Student: The target is ribosome-binding factor A from Cyanophyceae: MKTHRPARVGELIRREVSDMLLREQLRSLRGSSMVSVTDVEVTGDLRQAKIFVSIFGTPESQATAMSGLEEATSFVRQEIGRRIRLRYTPEISFVQDRSLERGAMINELINSVRPTEIAKAIPEEEEEE

The starting minibinder is: PPLSERERRVILAVIETAEQMFEYMEEEGKVEEAREARREFYEHLARGDLEGAAEILIEQFNRAMAQ

In silico complex, binder last:
Amino acid sequence: MKTHRPARVGELIRREVSDMLLREQLRSLRGSSMVSVTDVEVTGDLRQAKIFVSIFGTPESQATAMSGLEEATSFVRQEIGRRIRLRYTPEISFVQDRSLERGAMINELINSVRPTEIAKAIPEEEEEE
Amino acid sequence: PPLSERERRVILAVIETAEQMFEYMEEEGKVEEAREARREFYEHLARGDLEGAAEILIEQFNRAMAQ
Repeated sequence: MKTHRPARVGELIRREVSDMLLREQLRSLRGSSMVSVTDVEVTGDLRQAKIFVSIFGTPESQATAMSGLEEATSFVRQEIGRRIRLRYTPEISFVQDRSLERGAMINELINSVRPTEIAKAIPEEEEEE
Repeated sequence: PPLSERERRVILAVIETAEQMFEYMEEEGKVEEAREARREFYEHLARGDLEGAAEILIEQFNRAMAQ
């Protein structure tokens, strides 16, 4: 009997939701915007999960993408429950991550990221947990 | 002030999204398109142009979804 820690559950959700976005199950978000899952925060009782997303595109396309995510909440929760073996599936909510709206700092981070750090951000061909 | 952990996560998440997209394109047989998009994406990143890098992905994302 293995009890999942909130951080592990958050990472599993992040990977599955990122895959869903790519693999067309959230197609209502396609068009003039790009959505990346930046973090997932799960409560200690594992009953709630906040899914942080960064959205690129015009302000209008960002609003459309957020509305689509909010409308897809029940579907995404259902898919999480199907893909991840949890005692019960947490309630989810989407929160827009706007932390990079100040462009001056982006140059410093990008310049500080070495090719090796970029390679580590790329999903390796990892086995299932 | 130095970039926050969350700001760093966003940039790394964008890179992760990009590579998943390029791998998807390669799985679909669009190897030349993936190679060109990858080159352009990292050229934008090297210039600190995250918005331009994201536009590369949006363009490819729309093409993949339209077919």

Tutor: All structures and binding outcomes here are computational estimates, and none has been measured.

Student: Is V to S at position 10 of the binder an upgrade?

Tutor: No, more of a predicted sidegrade. In the first helix, serine keeps valine's contacts with target T38 and L100 and adds hydrogen bonds to D97 and S99. Binder V14 loses target M34, which may offset them.

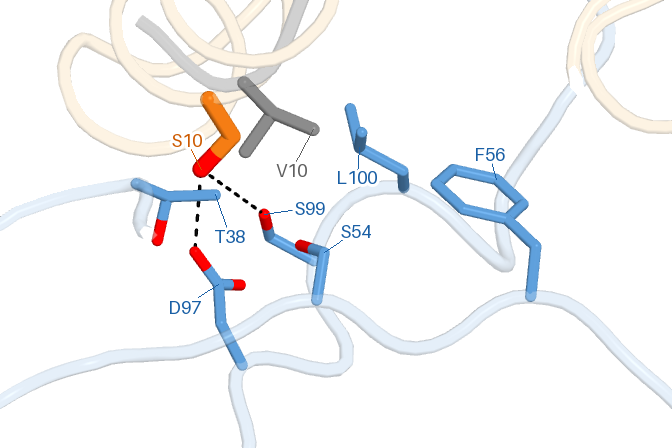
V to S at position 10 near target T38, D97, S99 and L100, with the old side chain gray, the new orange and target residues blue. Dashes in these pictures mark polar contacts in a single prediction; some don't hold up in repeat predictions, and the text doesn't count them.

Student: Tighter or looser binding after Y to F at position 42?

Tutor: Neither, really, as modelled. This second-helix tyrosine only grazes target I118, while phenylalanine rests against A121. The hydroxyl seems dispensable.

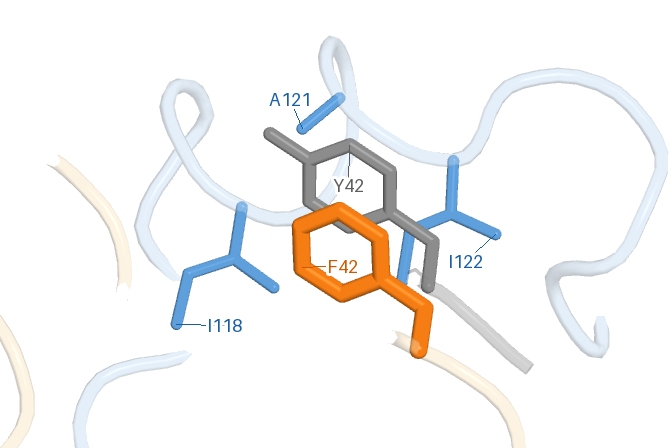
Y to F at position 42, with target I118 and A121.

Student: What is the net effect of V to Q at position 10?

Tutor: No net effect is predicted. Glutamine retains target T38 and L100, reaches D97, and hydrogen-bonds to S54 and the R98 backbone. As with serine, the new bonds may merely repay the cost of taking a polar group out of water.

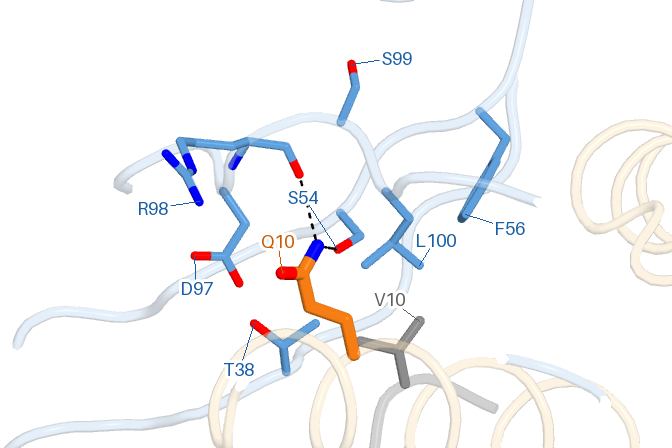
V to Q at position 10, with target T38, S54, R98 and L100.

Student: Is binding lower or higher after F to K at position 61?

Tutor: Neither; it is predicted to be essentially the same. This third-helix residue trades target L22 and R30 for Q25, L26 and a hydrogen bond to the S33 backbone. Lysine's long carbon chain may stand in for the ring.

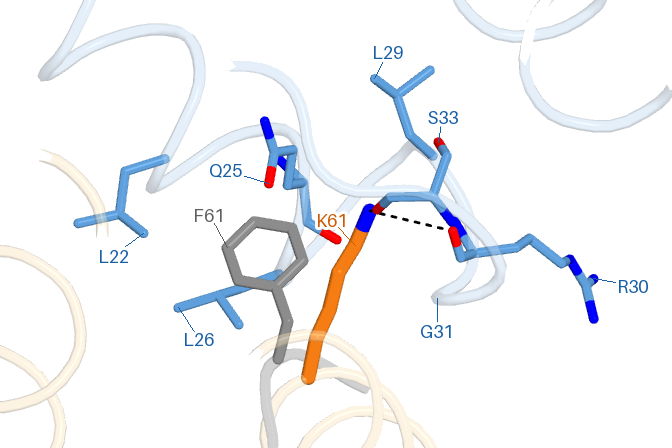
F to K at position 61, with target L22, Q25, L26 and S33.

Student: What's the verdict on R to L at position 8, V to Q at position 10 and Q to V at position 20?

Tutor: Unfavorable: much weaker predicted binding, with no reliable placement on the target. Binder R8 only skims target L109, and Q20 skims S18 and L22. Q10 alone is tolerated, so suspicion falls on the other two, both polar to hydrophobic, or on the combination.

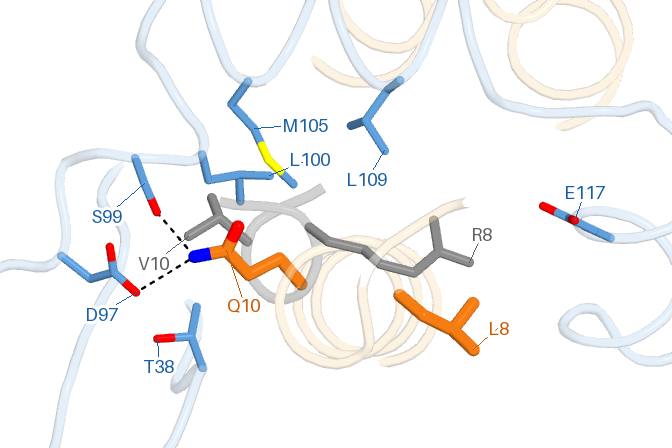
V to Q at position 10 and R to L at position 8, with target T38, L100 and L109.

Student: Is it an upgrade to combine R to Q at position 6, R to Q at position 47 and I to T at position 58?

Tutor: No, a predicted downgrade, and the docking becomes uncertain. In the baseline, binder R6 forms a salt bridge with target E41, I58 lies against S32, S33 and M34, and R47 has no stable partner. Losing either the charge or the hydrophobic bulk could matter.

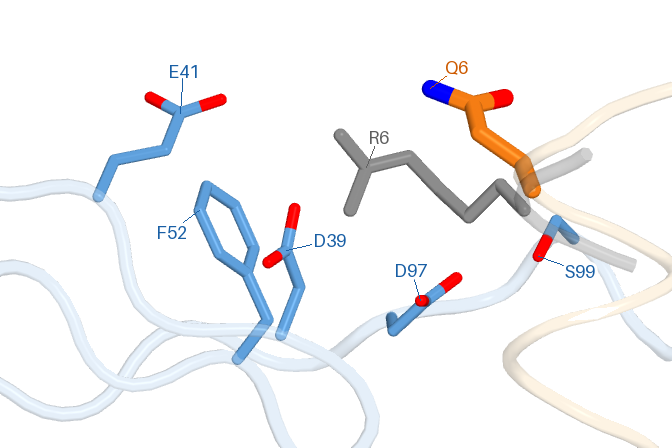
R to Q at position 6, with target D39, E41 and S99.

Student: Tighter or looser after E to Q at position 19, A to L at position 54 and M to K at position 65?

Tutor: Neither, by prediction, though the binder shifts. Its Q19 brushes target P123, L54 keeps F56 but loses M34, and K65 settles against L29. Contacts gained and lost elsewhere may cancel.

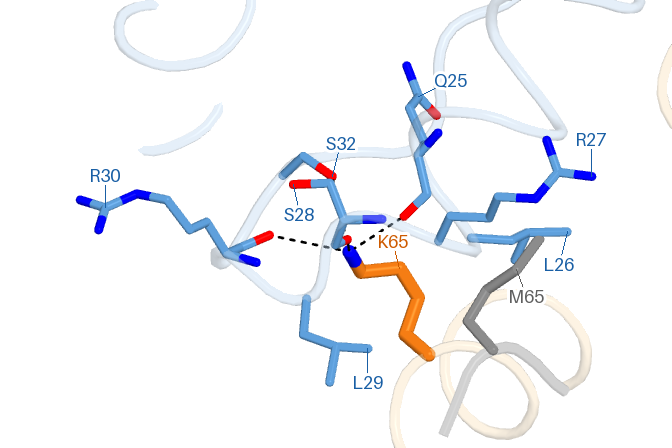
M to K at position 65, with target R27 and L29.

Student: What is the net effect of M to W at position 65?

Tutor: None is expected. Near the binder's end, methionine hardly reaches target R27, and tryptophan finds no lasting partner, so its large ring apparently goes unused.

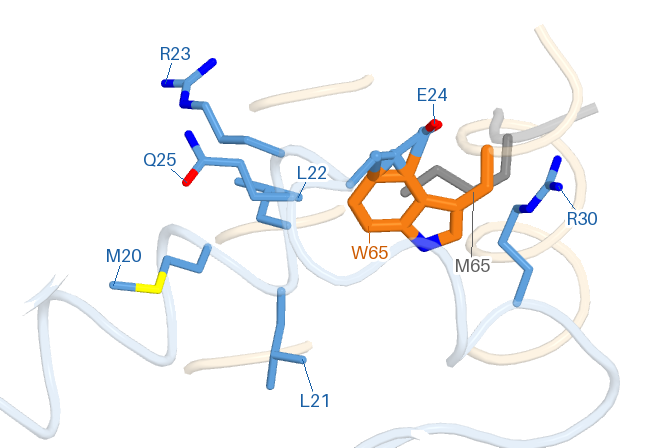
M to W at position 65, with target L22, R23 and Q25.

Student: Is binding lower or higher after P to V at position 1, R to Y at position 6 and E to W at position 23?

Tutor: Far lower in the prediction, with no dependable complex. Binder P1 and E23 have little or no target contact, so losing R6's salt bridge to target E41 is a plausible cause, though this trial cannot isolate it.

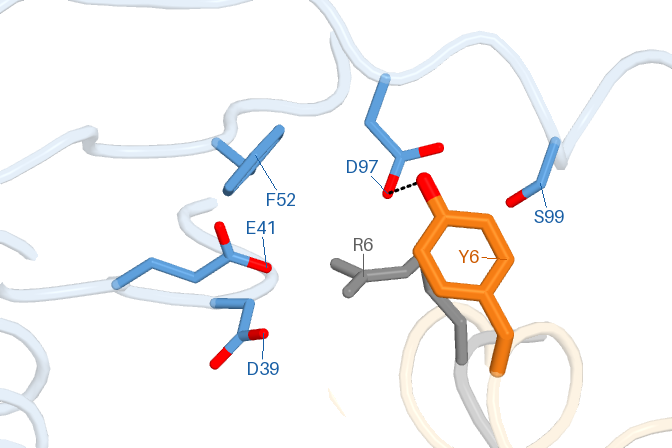
R to Y at position 6, with target D39, E41 and S99.

Student: What's the verdict on L to F at position 3, Q to F at position 20 and R to D at position 47?

Tutor: Indifferent: no real predicted change. Binder F3 keeps target M105 and L109 and adds E108, F20 leans on S18, and D47 grazes N107. These sites seem to accommodate rings without rewarding them.

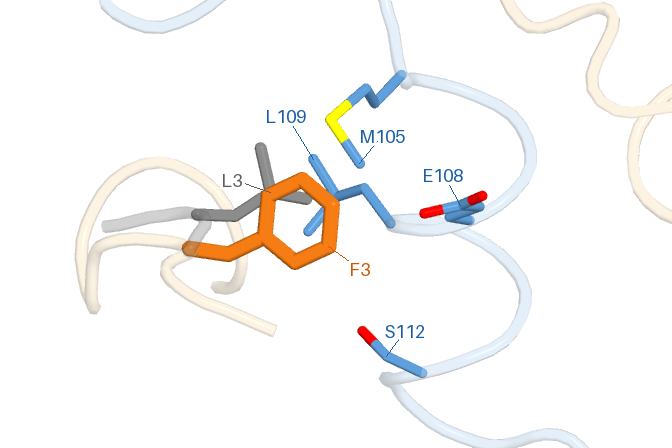
L to F at position 3, with target M105, E108 and L109.

Student: Is G to H at position 48 an upgrade?

Tutor: No, a computed sidegrade. This loop residue goes from brushing target I106 to brushing M105, and may be too peripheral to matter. The binder shifts, losing its V14 contact with target M34 and its F61 contact with L22.

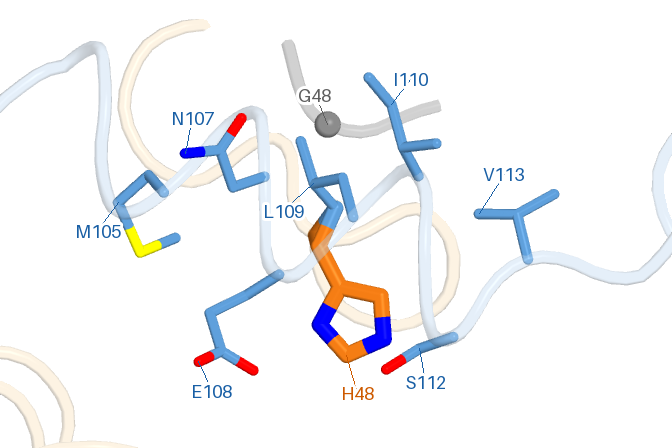
G to H at position 48, with target M105, N107 and I110.

Student: Tighter or looser after L to V at position 3, T to I at position 17 and L to H at position 50?

Tutor: Much looser, as predicted, and no trustworthy arrangement emerges. Isoleucine cannot make binder T17's hydrogen bond to target S36, histidine brings polarity where L50 meets target F56 and L100, and valine shortens the reach toward M105 and L109. Any could contribute.

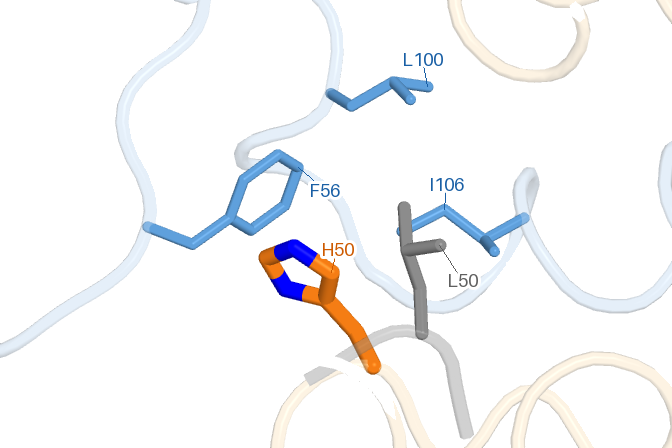
L to H at position 50, overlaid on the earlier design's pose, with target F56, L100 and I106.

Student: What is the net effect of I to S at position 15?

Tutor: A net gain in predicted binding, so this becomes the baseline. The first-helix isoleucine rests on target I118, whereas serine has no steady partner. Binder Q20 gains target L22, but V14 loses M34 and F61 loses L22. These contacts don't explain the gain.

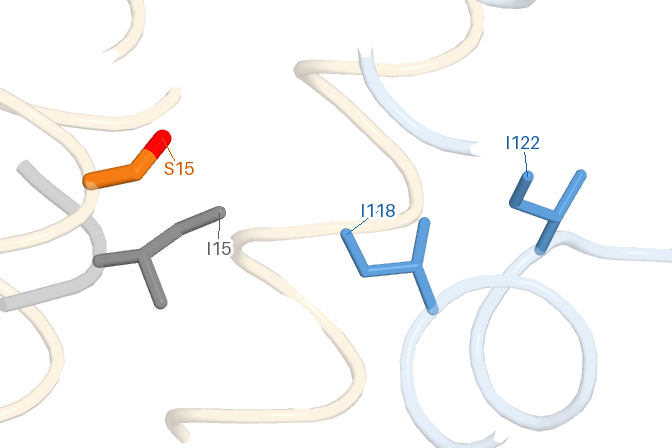
I to S at position 15, with target I118 and I122.

Student: Is binding lower or higher after R to L at position 6, Y to E at position 42 and I to L at position 58?

Tutor: Predicted to be far lower, without a credible pose. In this baseline, binder R6 pairs with target D97, Y42 grazes I122, and I58 sits against S33 and M34. Leucine cannot form that salt bridge, though the other replacements may share the blame.

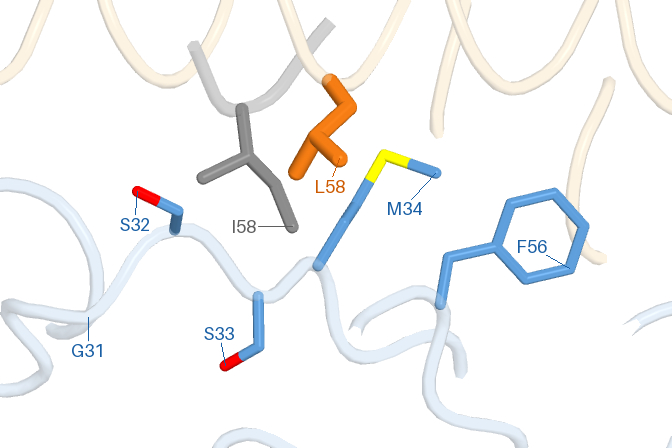
I to L at position 58, with target S32, S33 and M34.

Student: What's the verdict on L to K at position 3, Y to N at position 42 and I to V at position 58?

Tutor: Unfavorable: far weaker expected binding, with the placement unresolved. Lysine puts a charge where binder L3 meets hydrophobic target I106 and L109, asparagine removes a ring, and valine trims the side chain facing M34. Their effects cannot be separated.

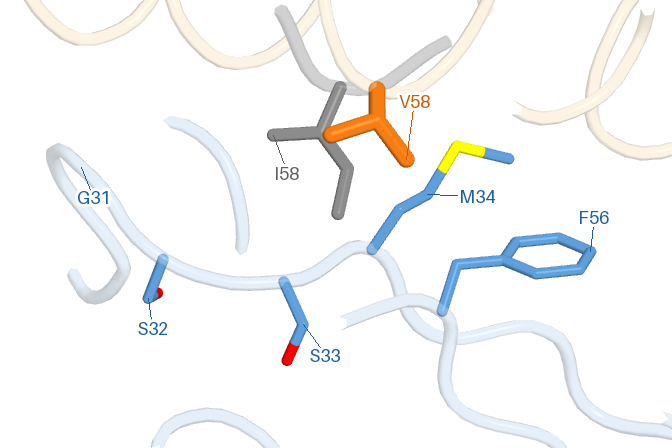
I to V at position 58, with target S33, M34 and F56.

Student: Is it an upgrade to make S to T at position 4, E to K at position 7 and A to G at position 46?

Tutor: Yes, a predicted upgrade, and all three join the baseline. The binder shifts, and its K7 gives up glutamate's salt bridge with target R102, instead lying along S99, L100 and L109 and hydrogen-bonding to the R102 and A104 backbones. Lysine's amine suits backbone carbonyls, which may help, but it arrives with T4, which brushes target L109, and G46, which has no stable contact.

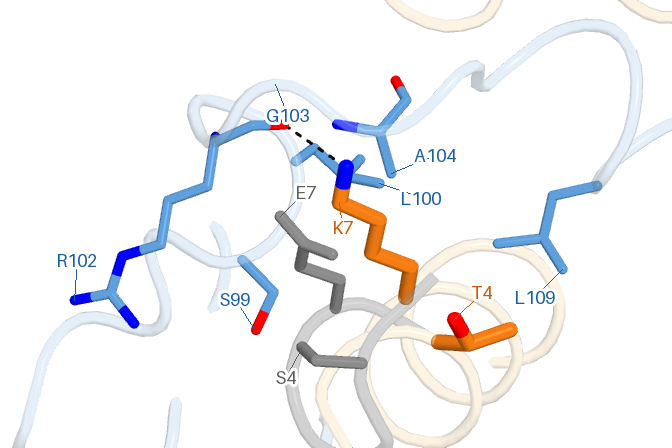
E to K at position 7 and S to T at position 4, with target L100, R102, A104 and L109.

Student: Tighter or looser after Q to G at position 20, L to V at position 50 and N to S at position 62?

Tutor: Tighter, as modelled, and these are carried forward too. Binder V50 touches both target F56 and L100, where leucine in the preceding baseline meets only F56. G20 and S62 make glancing contacts, and binder M65 gains target L29. Smaller side chains may let the helices seat better, but no single replacement can take the credit.

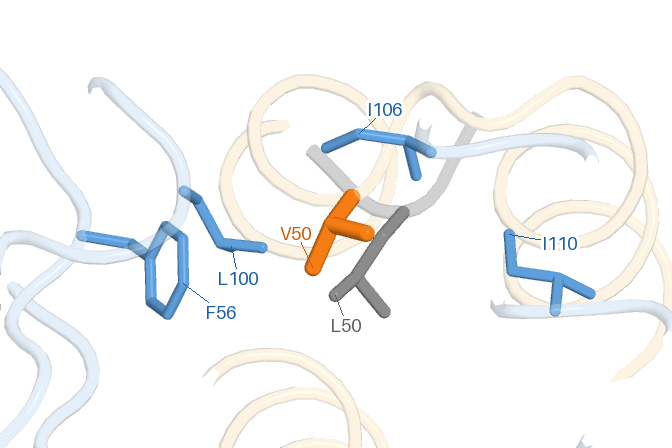
L to V at position 50, with target F56, L100 and I106.

Student: What is the net effect of V to F at position 14?

Tutor: A net loss in predicted binding, so valine stays. Phenylalanine keeps target F56 and adds M34, but binder V50 loses target L100 and binder E51 loses F56. The ring probably crowds the third helix's contacts.

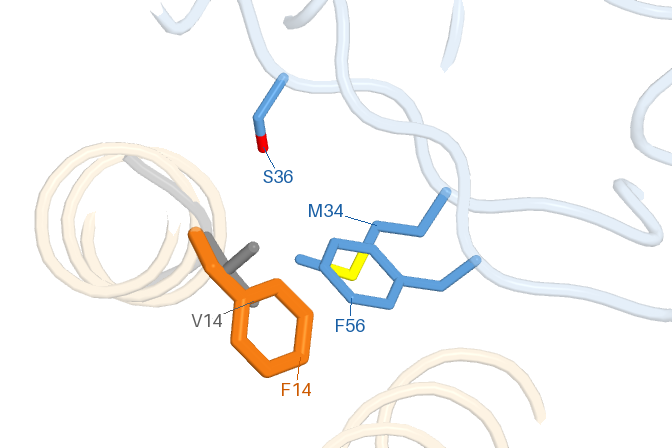
V to F at position 14, with target M34, S36 and F56.

Student: Which design comes out best?

Tutor: The baseline carrying T4, K7, S15, G20, G46, V50 and S62, predicted to bind far better than the start: PPLTERKRRVILAVSETAEGMFEYMEEEGKVEEAREARREFYEHLGRGDVEGAAEILIEQFSRAMAQ

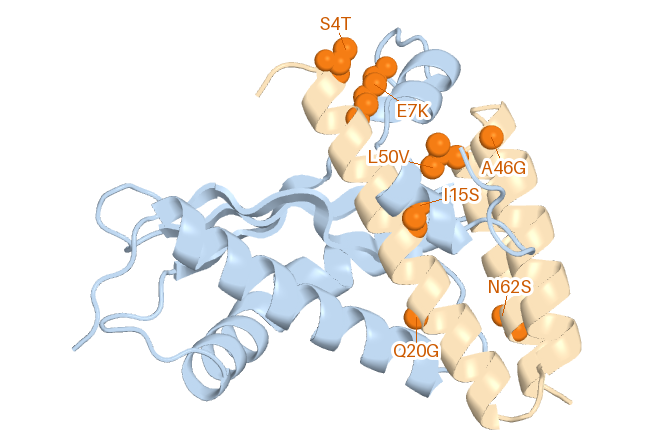
The final complex, with the target pale blue, the binder pale orange and side chains that differ from the start as orange spheres.

Student: What does this target want from a binder?

Tutor: The predictions favor compact hydrophobic side chains over target M34, F56 and L100, supplied by binder V14, V50, A54, L57 and I58. Around them, binder K7 reaches the target R102 backbone, T17 hydrogen-bonds to S36, and R9 and E16 pair with target D39 and R14. Position 10 accepts valine, serine or glutamine, and position 15 favors serine over isoleucine.

Avoid an aromatic ring at position 14, and expect little from extra bulk at the edges. Be cautious about replacing binder R6 or I58: every such variant fares worse, although always alongside other replacements, and R6 ends up near the like-charged target R102.